Reading a nanobody interface on a DUF2442 protein

A tryptophan stands out at this site, set in a loop beside strands that mix hydrophobic and acidic side chains. The target is a DUF2442 domain-containing protein from Chryseobacterium, possibly a single domain of it, and the binder is a 121-residue nanobody.

Target sequence: MKSFDIKEIIGNKGKIVFDDLSTIDISLGIENNIDNLKEDLLQVELVNGNLLDVGWNPSFDIEGYFNVCVIKDYDWMGPFYLKKCNQWNDLNELIKEAIKFNLEK

Starting nanobody: QVQLQESGGGLVQAGGSLRLSCAASRSSPYFPLANWYRQPPGMQRELVATIKGLGRTNYADSVKGRFTISRDRARNTVYLQMNSLKPEDTGVYYCNALRFSSGTGSVYDYWGQGTQVTVSS

Predicted complex (target, then binder):
């Protein structure tokens, strides 16, 4: 897989409103994409009004992590879902998990 | 750095209409929450209208049915359509936009400089 298929992952469960993730060539690994790994990578308005937000922190830092977050009712201080990872395959699974969690809760 | 720029204010007679615009730079990330505030002369700033994801909106009671908040995501611009204006709507109108970044874990809160609305009787 050379890139995320964000449209397929999200499907009819949300509206993609910001996406700098799907253009990254993930076959090059984290280290060869570090200049693309910034605080704002993906923002999705989910069908129940919650927000999916994905970013990398610290920006451009090989020792950073992806944060996958769902915000409920714009409660920025208490994310409804928050998990971290530092590998592309894990990120793909966390995004799917976050959407599933959002729909079941 | 994100900059919010209001425009469309001015002097109008009671019963008239104005359309305010609040533009963010096109390179800005998405703002899931945007607001219009106003500050009447000699009073505290007050919330007028809010727009959230999926086009959900809320209004202060004093403006319901007269004002409409909307946005154009392609232009990264939020609007306030103000109809049936009254002298008590006079004030400086401010655009406010918020976003969360999971990357930094931070909330970013941006304000415009304000645009004057004066409604004469």
């Amino acid at each position: 897989m050379k890139s995320f298929d964000i449209k397929e992952i999200i499907g009819n469960k949300g509206k993609i409103v910001f996406d700098d993730l799907s253009t990254i060539d993930i076959s090059l690994g984290i280290e060869n994409n570090i200049d693309n790994l910034k605080e704002d990578l993906l923002q999705v308005e989910l069908v129940n009004g919650n927000l999916l937000d994905v970013g990398w922190n610290p920006s451009f830092d090989i020792e950073g992590y992806f944060n996958v977050c769902v915000i409920k009712d714009y409660d920025w201080m208490g994310p409804f879902y928050l998990k971290k990872c530092n590998q592309w395959n894990d990120l793909n699974e966390l995004i799917k998990e976050a959407i599933k969690f959002n729909l079941e809760k | 750095q994100v900059q919010l720029q209001e425009s469309g204010g001015g002097l109008v007679q009671a019963g008239g209409s104005l359309r305010l615009s609040c533009a963010a730079s096109r390179s800005s990330p998405y703002f899931p929450l945007a607001n219009w505030y106003r500050q009447p002369p000699g009073m505290q700033r007050e919330l007028v209208a809010t727009i959230k994801g999926l086009g959900r909106t809320n209004y202060a009671d004093s403006v319901k049915g007269r004002f409409t908040i909307s946005r154009d995501r392609a232009r990264n611009t939020v609007y306030l359509q103000m109809n049936s204006l009254k002298p008590e709507d006079t004030g400086v109108y401010y655009c406010n936009a918020l976003r969360f970044s999971s990357g930094t874990g931070s909330v970013y809160d941006y304000w415009g400089q304000g645009t004057q609305v004066t409604v004469s009787s």

All structures and binding outcomes here are predictions, with no measured affinities behind them. Numbering runs sequentially along each chain and follows no antibody scheme. The nanobody's CDR1 and CDR2 loops meet the target around Glu45 and Tyr74, while CDR3 lies between target Glu39 and that tryptophan, Trp76. Each variant carries one replacement in the nanobody and is compared with the parent sequence, the best design so far.

Variant 1. S102E replaces a CDR3 serine that hydrogen-bonds to the target's backbone at Asp53, Val54, Gly55 and Asn67, and to the Asp53 side chain. The variant ranks worse and has no reliable docked structure. Glutamate is probably too long for this recess, and would bring negative charge up against Asp53.

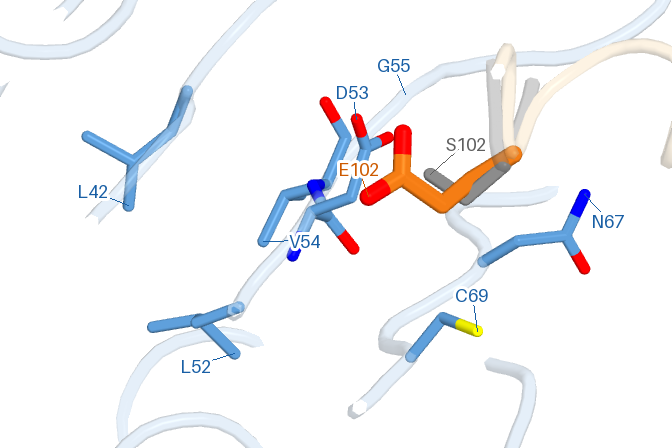
S102E laid onto the parent's pose near target Asp53, Gly55 and Asn67, with the old side chain gray, the new one orange and target residues blue. Here and below, any dashes link polar atoms that lie close in one sampled model; some don't hold up in repeat predictions, and the text doesn't count them.

Variant 2. Y30V alters a CDR1 tyrosine that rests against target Val17 and Glu45, hydrogen-bonds to Glu45 and uses its backbone to bond with Gln43. Valine ranks worse, and its placement is uncertain. It likely lacks the reach to cover this strand surface, and it has no hydroxyl for Glu45.

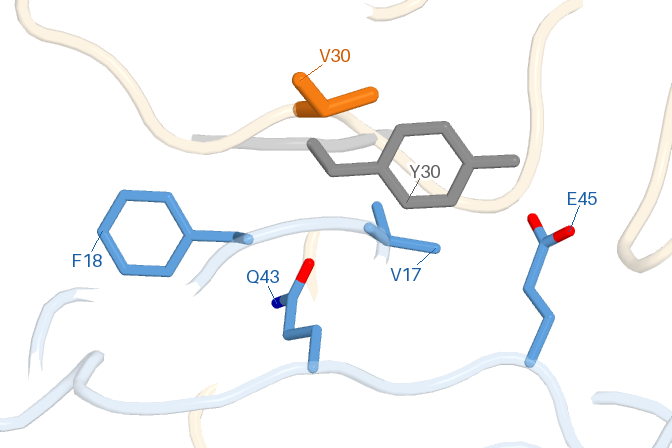
Y30V with target Val17, Phe18, Gln43 and Glu45.

Variant 3. G103Q adds a side chain to a CDR3 glycine whose backbone hydrogen-bonds to the target's Glu39 backbone, Asn57 and Asn67. The result ranks far worse, with no dependable binding geometry. Such a close main-chain approach may leave little room for a side chain.

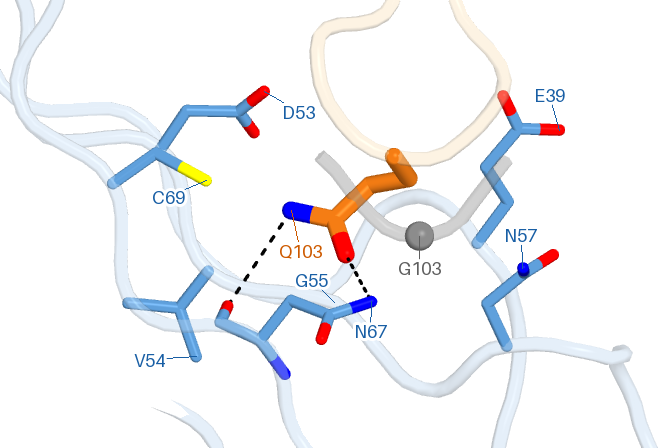
G103Q near target Glu39, Asn57 and Asn67.

Variant 4. S101N changes the CDR3 serine that hydrogen-bonds to target Asp40 and the backbone of Glu39. This ranks worse. The complex is not confidently modelled, but the longer asparagine plausibly cannot make these bonds without pushing the loop away.

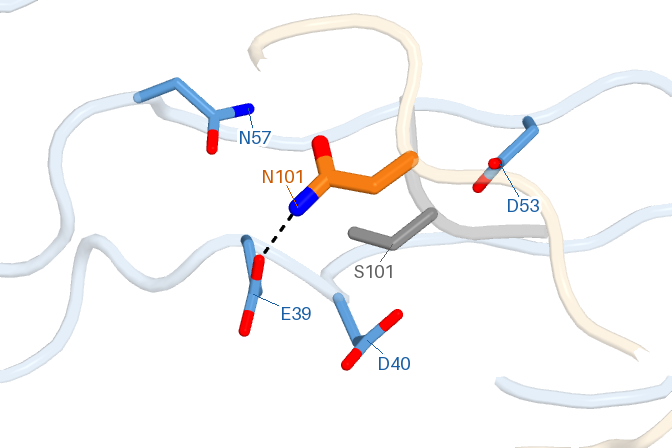
S101N beside target Glu39 and Asp40.

Variant 5. P32V exchanges a CDR1 proline lying against target Leu51 and Tyr74. The variant ranks worse than the parent sequence, and its docking is unresolved. Valine is also hydrophobic, so the missing ingredient may be the ring's shape or its restraint on the backbone.

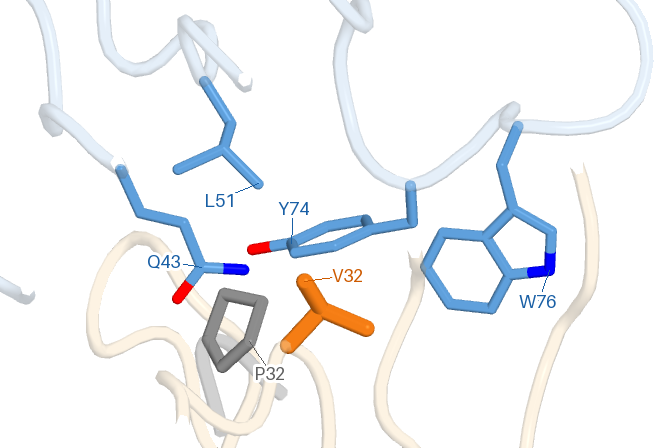
P32V among target Leu51, Tyr74 and Trp76.

Variant 6. P29D puts aspartate in place of the CDR1 proline touching target Phe18 and Asp40. It ranks far worse and yields no trustworthy pose. A carboxylate would be a poor neighbour for both an aromatic ring and another acid, and the loop may also lose stiffness.

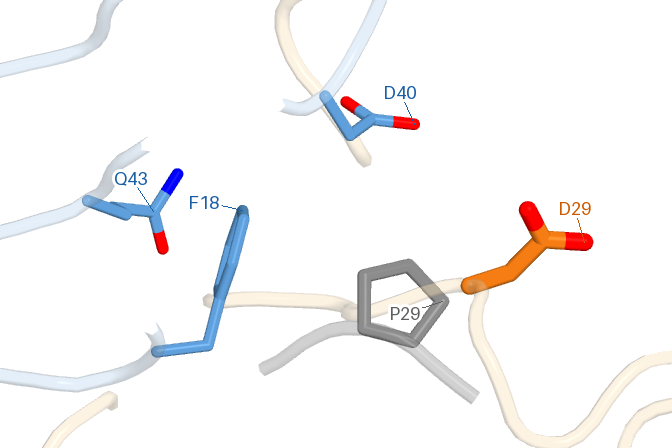
P29D with target Phe18, Asp40 and Gln43.

Variant 7. G53Y introduces a large ring at a CDR2 glycine whose backbone hydrogen-bonds to target Tyr74. Tyrosine ranks far worse. No convincing complex emerges, and crowding or a distorted CDR2 turn could be the cause.

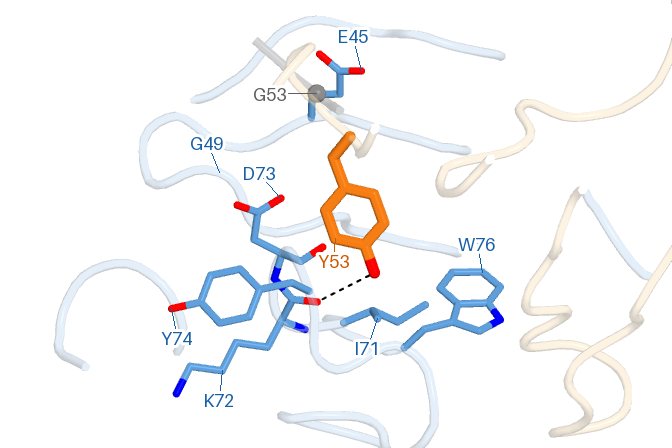
G53Y near target Glu45, Gly49 and Tyr74.

Variant 8. L33S swaps out the CDR1 leucine that leans on target Tyr74. The replacement ranks worse, leaving the binding mode uncertain. A small polar side chain presumably gives up the hydrophobic cover that leucine offers the aromatic ring.

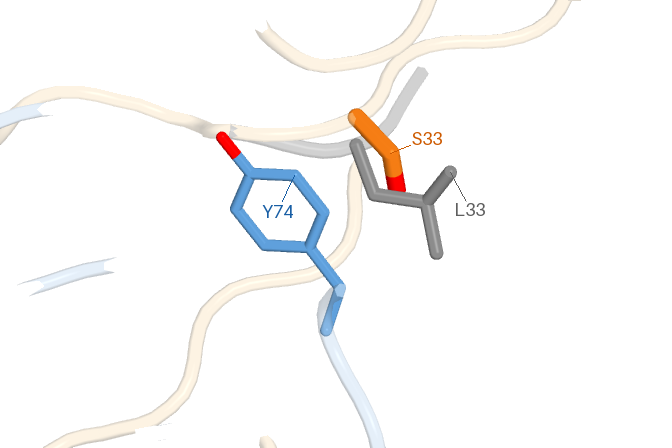
L33S beside target Tyr74.

Variant 9. S106T adds a methyl group to a CDR3 serine with no consistent target contact. It ranks better and is carried into the parent sequence. Threonine makes no steady contact either, although nanobody Arg73 now touches target Val17 and Ser101 gains a hydrogen bond to target Glu39. The benefit may come indirectly through loop shape; the contacts do not settle this.

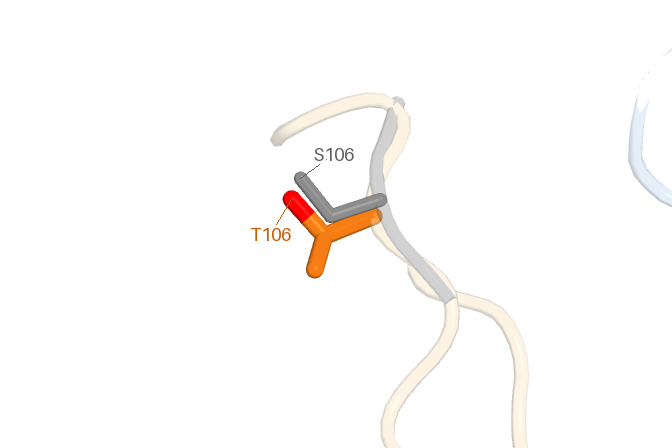
S106T, with no target residue close enough to be drawn.

Variant 10. G53V returns to the CDR2 glycine whose backbone bonds to target Tyr74. This variant ranks far worse and cannot be placed with confidence. Since valine and tyrosine both fare badly, the position probably needs glycine's compactness or its unusual freedom of backbone angles.

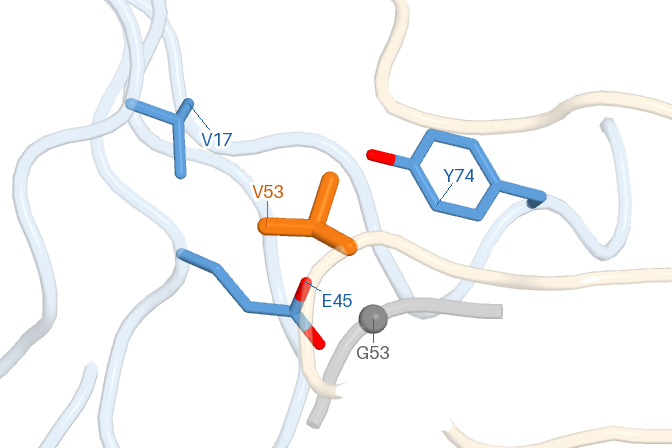
G53V with target Val17, Glu45 and Tyr74.

Variant 11. T104Y enlarges a CDR3 threonine that both nestles against and hydrogen-bonds to target Glu39. The design ranks far worse, without a reliable pose. Tyrosine retains a hydroxyl, but holds it much farther from the backbone, likely too far out to serve the same carboxylate.

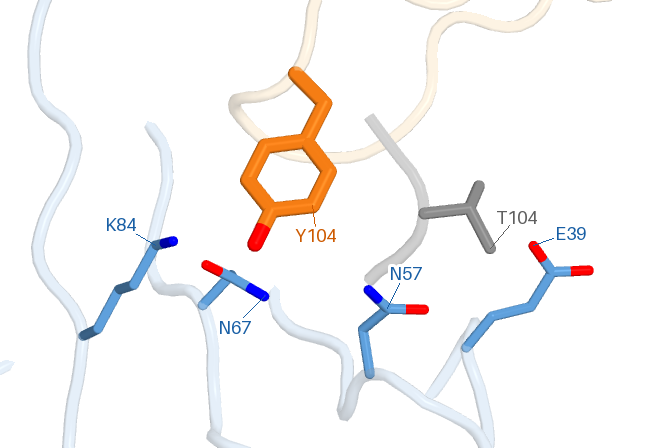
T104Y laid onto the parent's pose near target Glu39, Asn57 and Lys84.

Variant 12. S102A removes the hydroxyl with which this serine bonds to target Asp53 and the backbone of Asp53, Gly55 and Asn67. Alanine ranks better and joins S106T in the parent sequence. It keeps a backbone hydrogen bond to Asp53 and fits against target Asp53, Val54, Asn67 and Cys69. Burying a hydroxyl costs its bonds to water, so a snug methyl may be the better bargain even when the serine has partners.

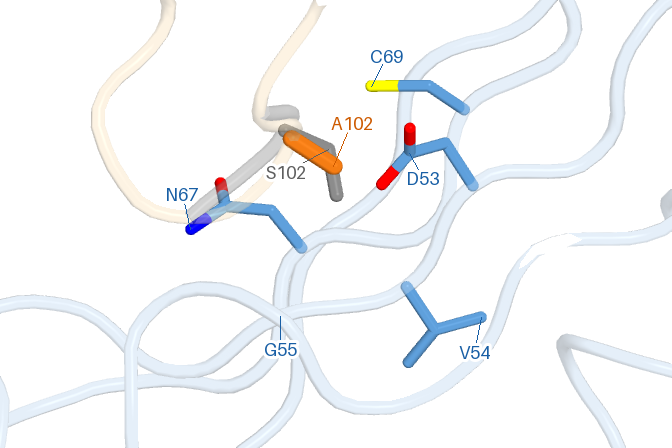
S102A among target Asp53, Val54, Asn67 and Cys69.

Variant 13. G105L gives a side chain to a CDR3 glycine that has no lasting contact with the target. The variant ranks far better, and the parent sequence takes on Leu105. The leucine reaches target Leu82. Elsewhere, nanobody Arg71 gains a salt bridge to target Glu45 and the Ala102 backbone bonds to target Asn67, while nanobody Tyr108 loses packing against target Glu39. The new hydrophobic contact is the likeliest reason, perhaps helped by a less flexible loop.

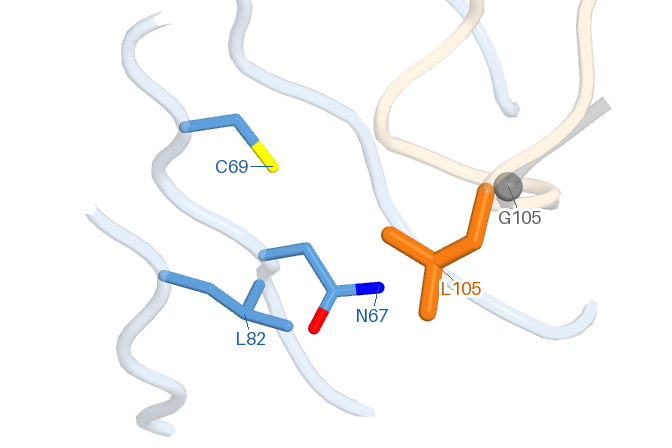
G105L with target Asn67, Cys69 and Leu82.

Variant 14. F100R replaces the CDR3 phenylalanine seated on target Asp53, Cys69, Ile71 and Trp76. Arginine ranks far worse. It still touches Ile71 and Trp76, reaches target Gly78 and bonds to the Trp76 backbone, but leaves Asp53 and Cys69. Nanobody Leu33 and Gly53 also lose their hold on target Tyr74. This largely hydrophobic patch seems to need a flat ring more than a flexible, charged chain.

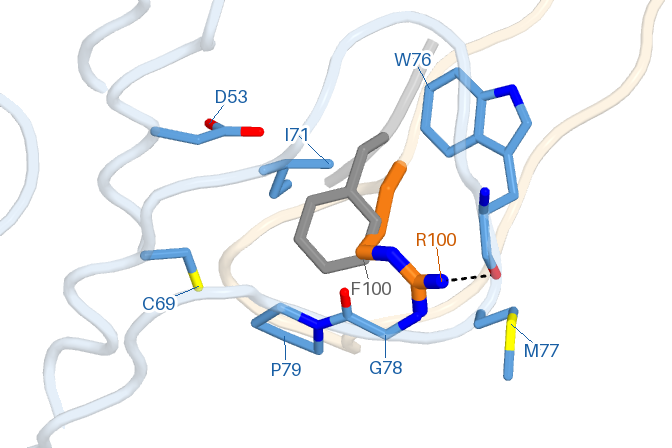
F100R with target Asp53, Cys69, Ile71 and Trp76.

Variant 15. S101Y replaces the serine that now hydrogen-bonds to target Asp40 and to both the side chain and backbone of Glu39. The variant ranks far worse. The nanobody adopts a different pose, in which tyrosine lies against Glu39 and bonds to Asp40. Together with S101N, this suggests that only a short side chain fits the original arrangement.

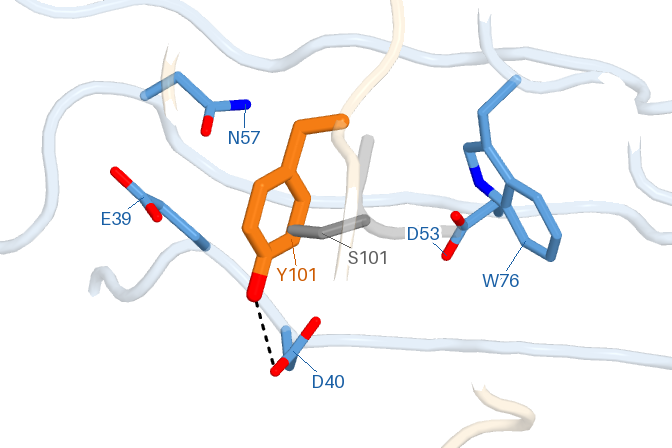
S101Y near target Glu39, Asp40 and Asn57.

Variant 16. A102G deletes the methyl that sits against target Asp53, Val54, Asn67 and Cys69. Glycine ranks far worse. The backbone hydrogen bonds to Asp53 and Asn67 survive, but the packing disappears. The recess appears to suit a very particular size: glutamate overfills it, serine is tolerated, alanine fits, and glycine leaves a gap and may loosen the loop.

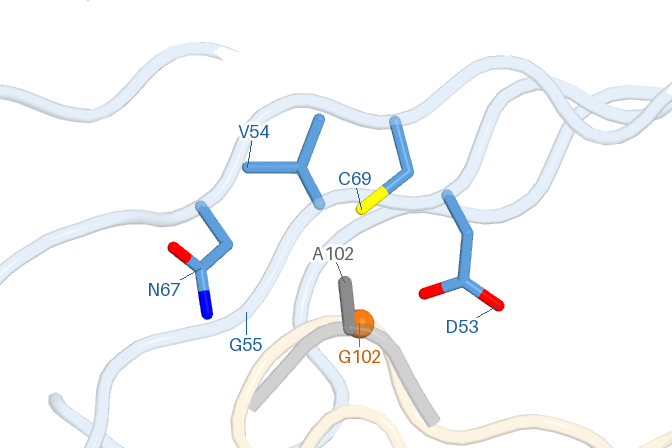
A102G with target Asp53, Val54, Asn67 and Cys69.

Variant 17. Y30I revisits the CDR1 tyrosine that contacts target Val17, Gln43 and Glu45. Here the design ranks worse. Isoleucine touches target Phe18 instead, nanobody Leu54 shifts toward target Glu45 and Val47, and the salt bridge from nanobody Arg71 is lost. As with valine, a branched hydrophobic group apparently cannot supply tyrosine's combination of reach and hydrogen bonding.

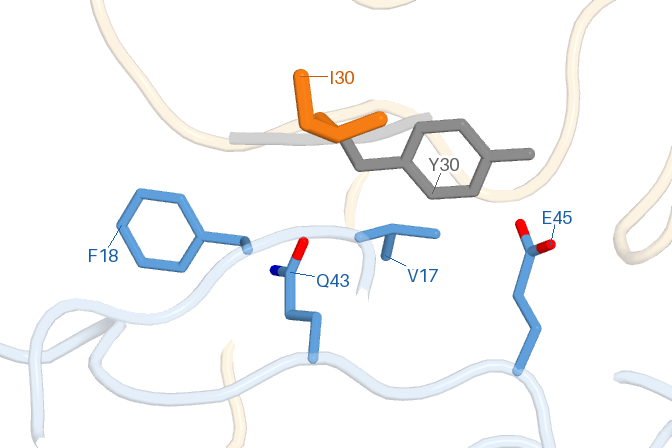
Y30I among target Val17, Phe18, Gln43 and Glu45.

Variant 18. R99G removes the CDR3 arginine that forms a salt bridge with target Asp40. It ranks far worse than the parent sequence. Glycine only grazes target Trp76, and nanobody Pro29 and Phe100 lose contact with target Phe18 and Asp53, respectively. Losing a positive charge beside an acidic loop probably matters, though added flexibility could contribute.

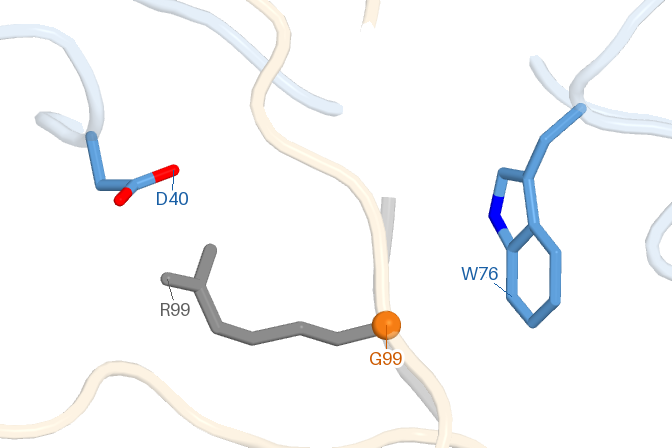
R99G with target Asp40 and Trp76.

Variant 19. G103S places a small side chain on the glycine whose backbone pairs with that of target Glu39. The outcome ranks far worse. Serine touches target Glu39, Gly55, Trp56 and Asn57 and hydrogen-bonds to the last two, yet the backbone pairing is gone, as is the bond from nanobody Ser101 to the Glu39 backbone. Like glutamine, it likely disturbs the loop's close fit, and extra contacts do not compensate.

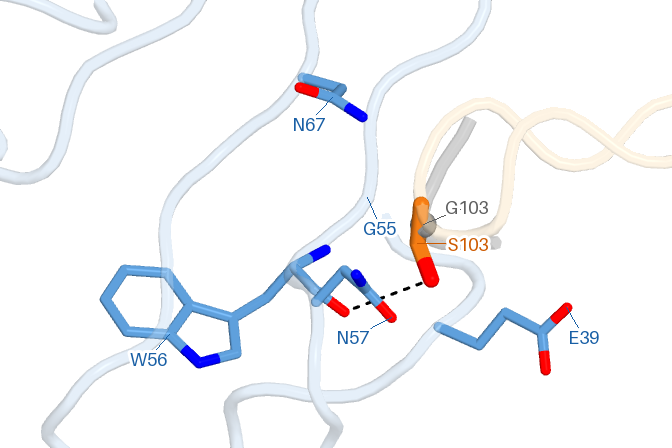
G103S near target Glu39, Gly55, Trp56 and Asn57.

The best design overall is variant 13, carrying S102A/G105L/S106T. It ranks far better than the starting nanobody, and its interface is confidently predicted.

Final nanobody: QVQLQESGGGLVQAGGSLRLSCAASRSSPYFPLANWYRQPPGMQRELVATIKGLGRTNYADSVKGRFTISRDRARNTVYLQMNSLKPEDTGVYYCNALRFSAGTLTVYDYWGQGTQVTVSS

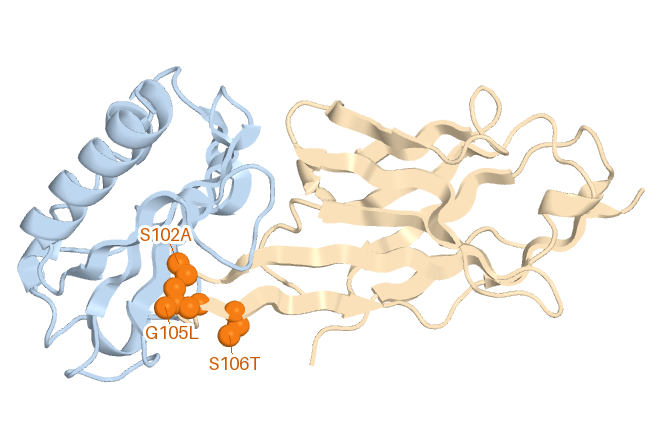
The whole final complex, with the target pale blue, the nanobody pale orange and side chains that differ from the start as orange spheres.

The predictions favor a closely fitted CDR3. On the nanobody, that means an aromatic Phe100 over target Cys69, Ile71 and Trp76, a methyl at 102 in the recess by target Val54, and a hydrophobic Leu105 reaching target Leu82. The target's acidic Glu39 and Asp40 are best met by positively charged Arg99 and the short hydroxyl side chains of Ser101 and Thr104, with Gly103 allowing the backbones to pair. Thr106 is preferred to serine without steadily touching the target.

In the other loops, the predictions favor Tyr30 against target Val17 and Glu45, nonpolar Pro29 by target Phe18, Pro32 and Leu33 along the target's Leu51, Tyr74 and Trp76 surface, and glycine at 53. They argue against side chains at nanobody positions 53 and 103, added bulk at 101 and 104, acids beside the target's aspartates, and trading hydrophobic packing for polar groups.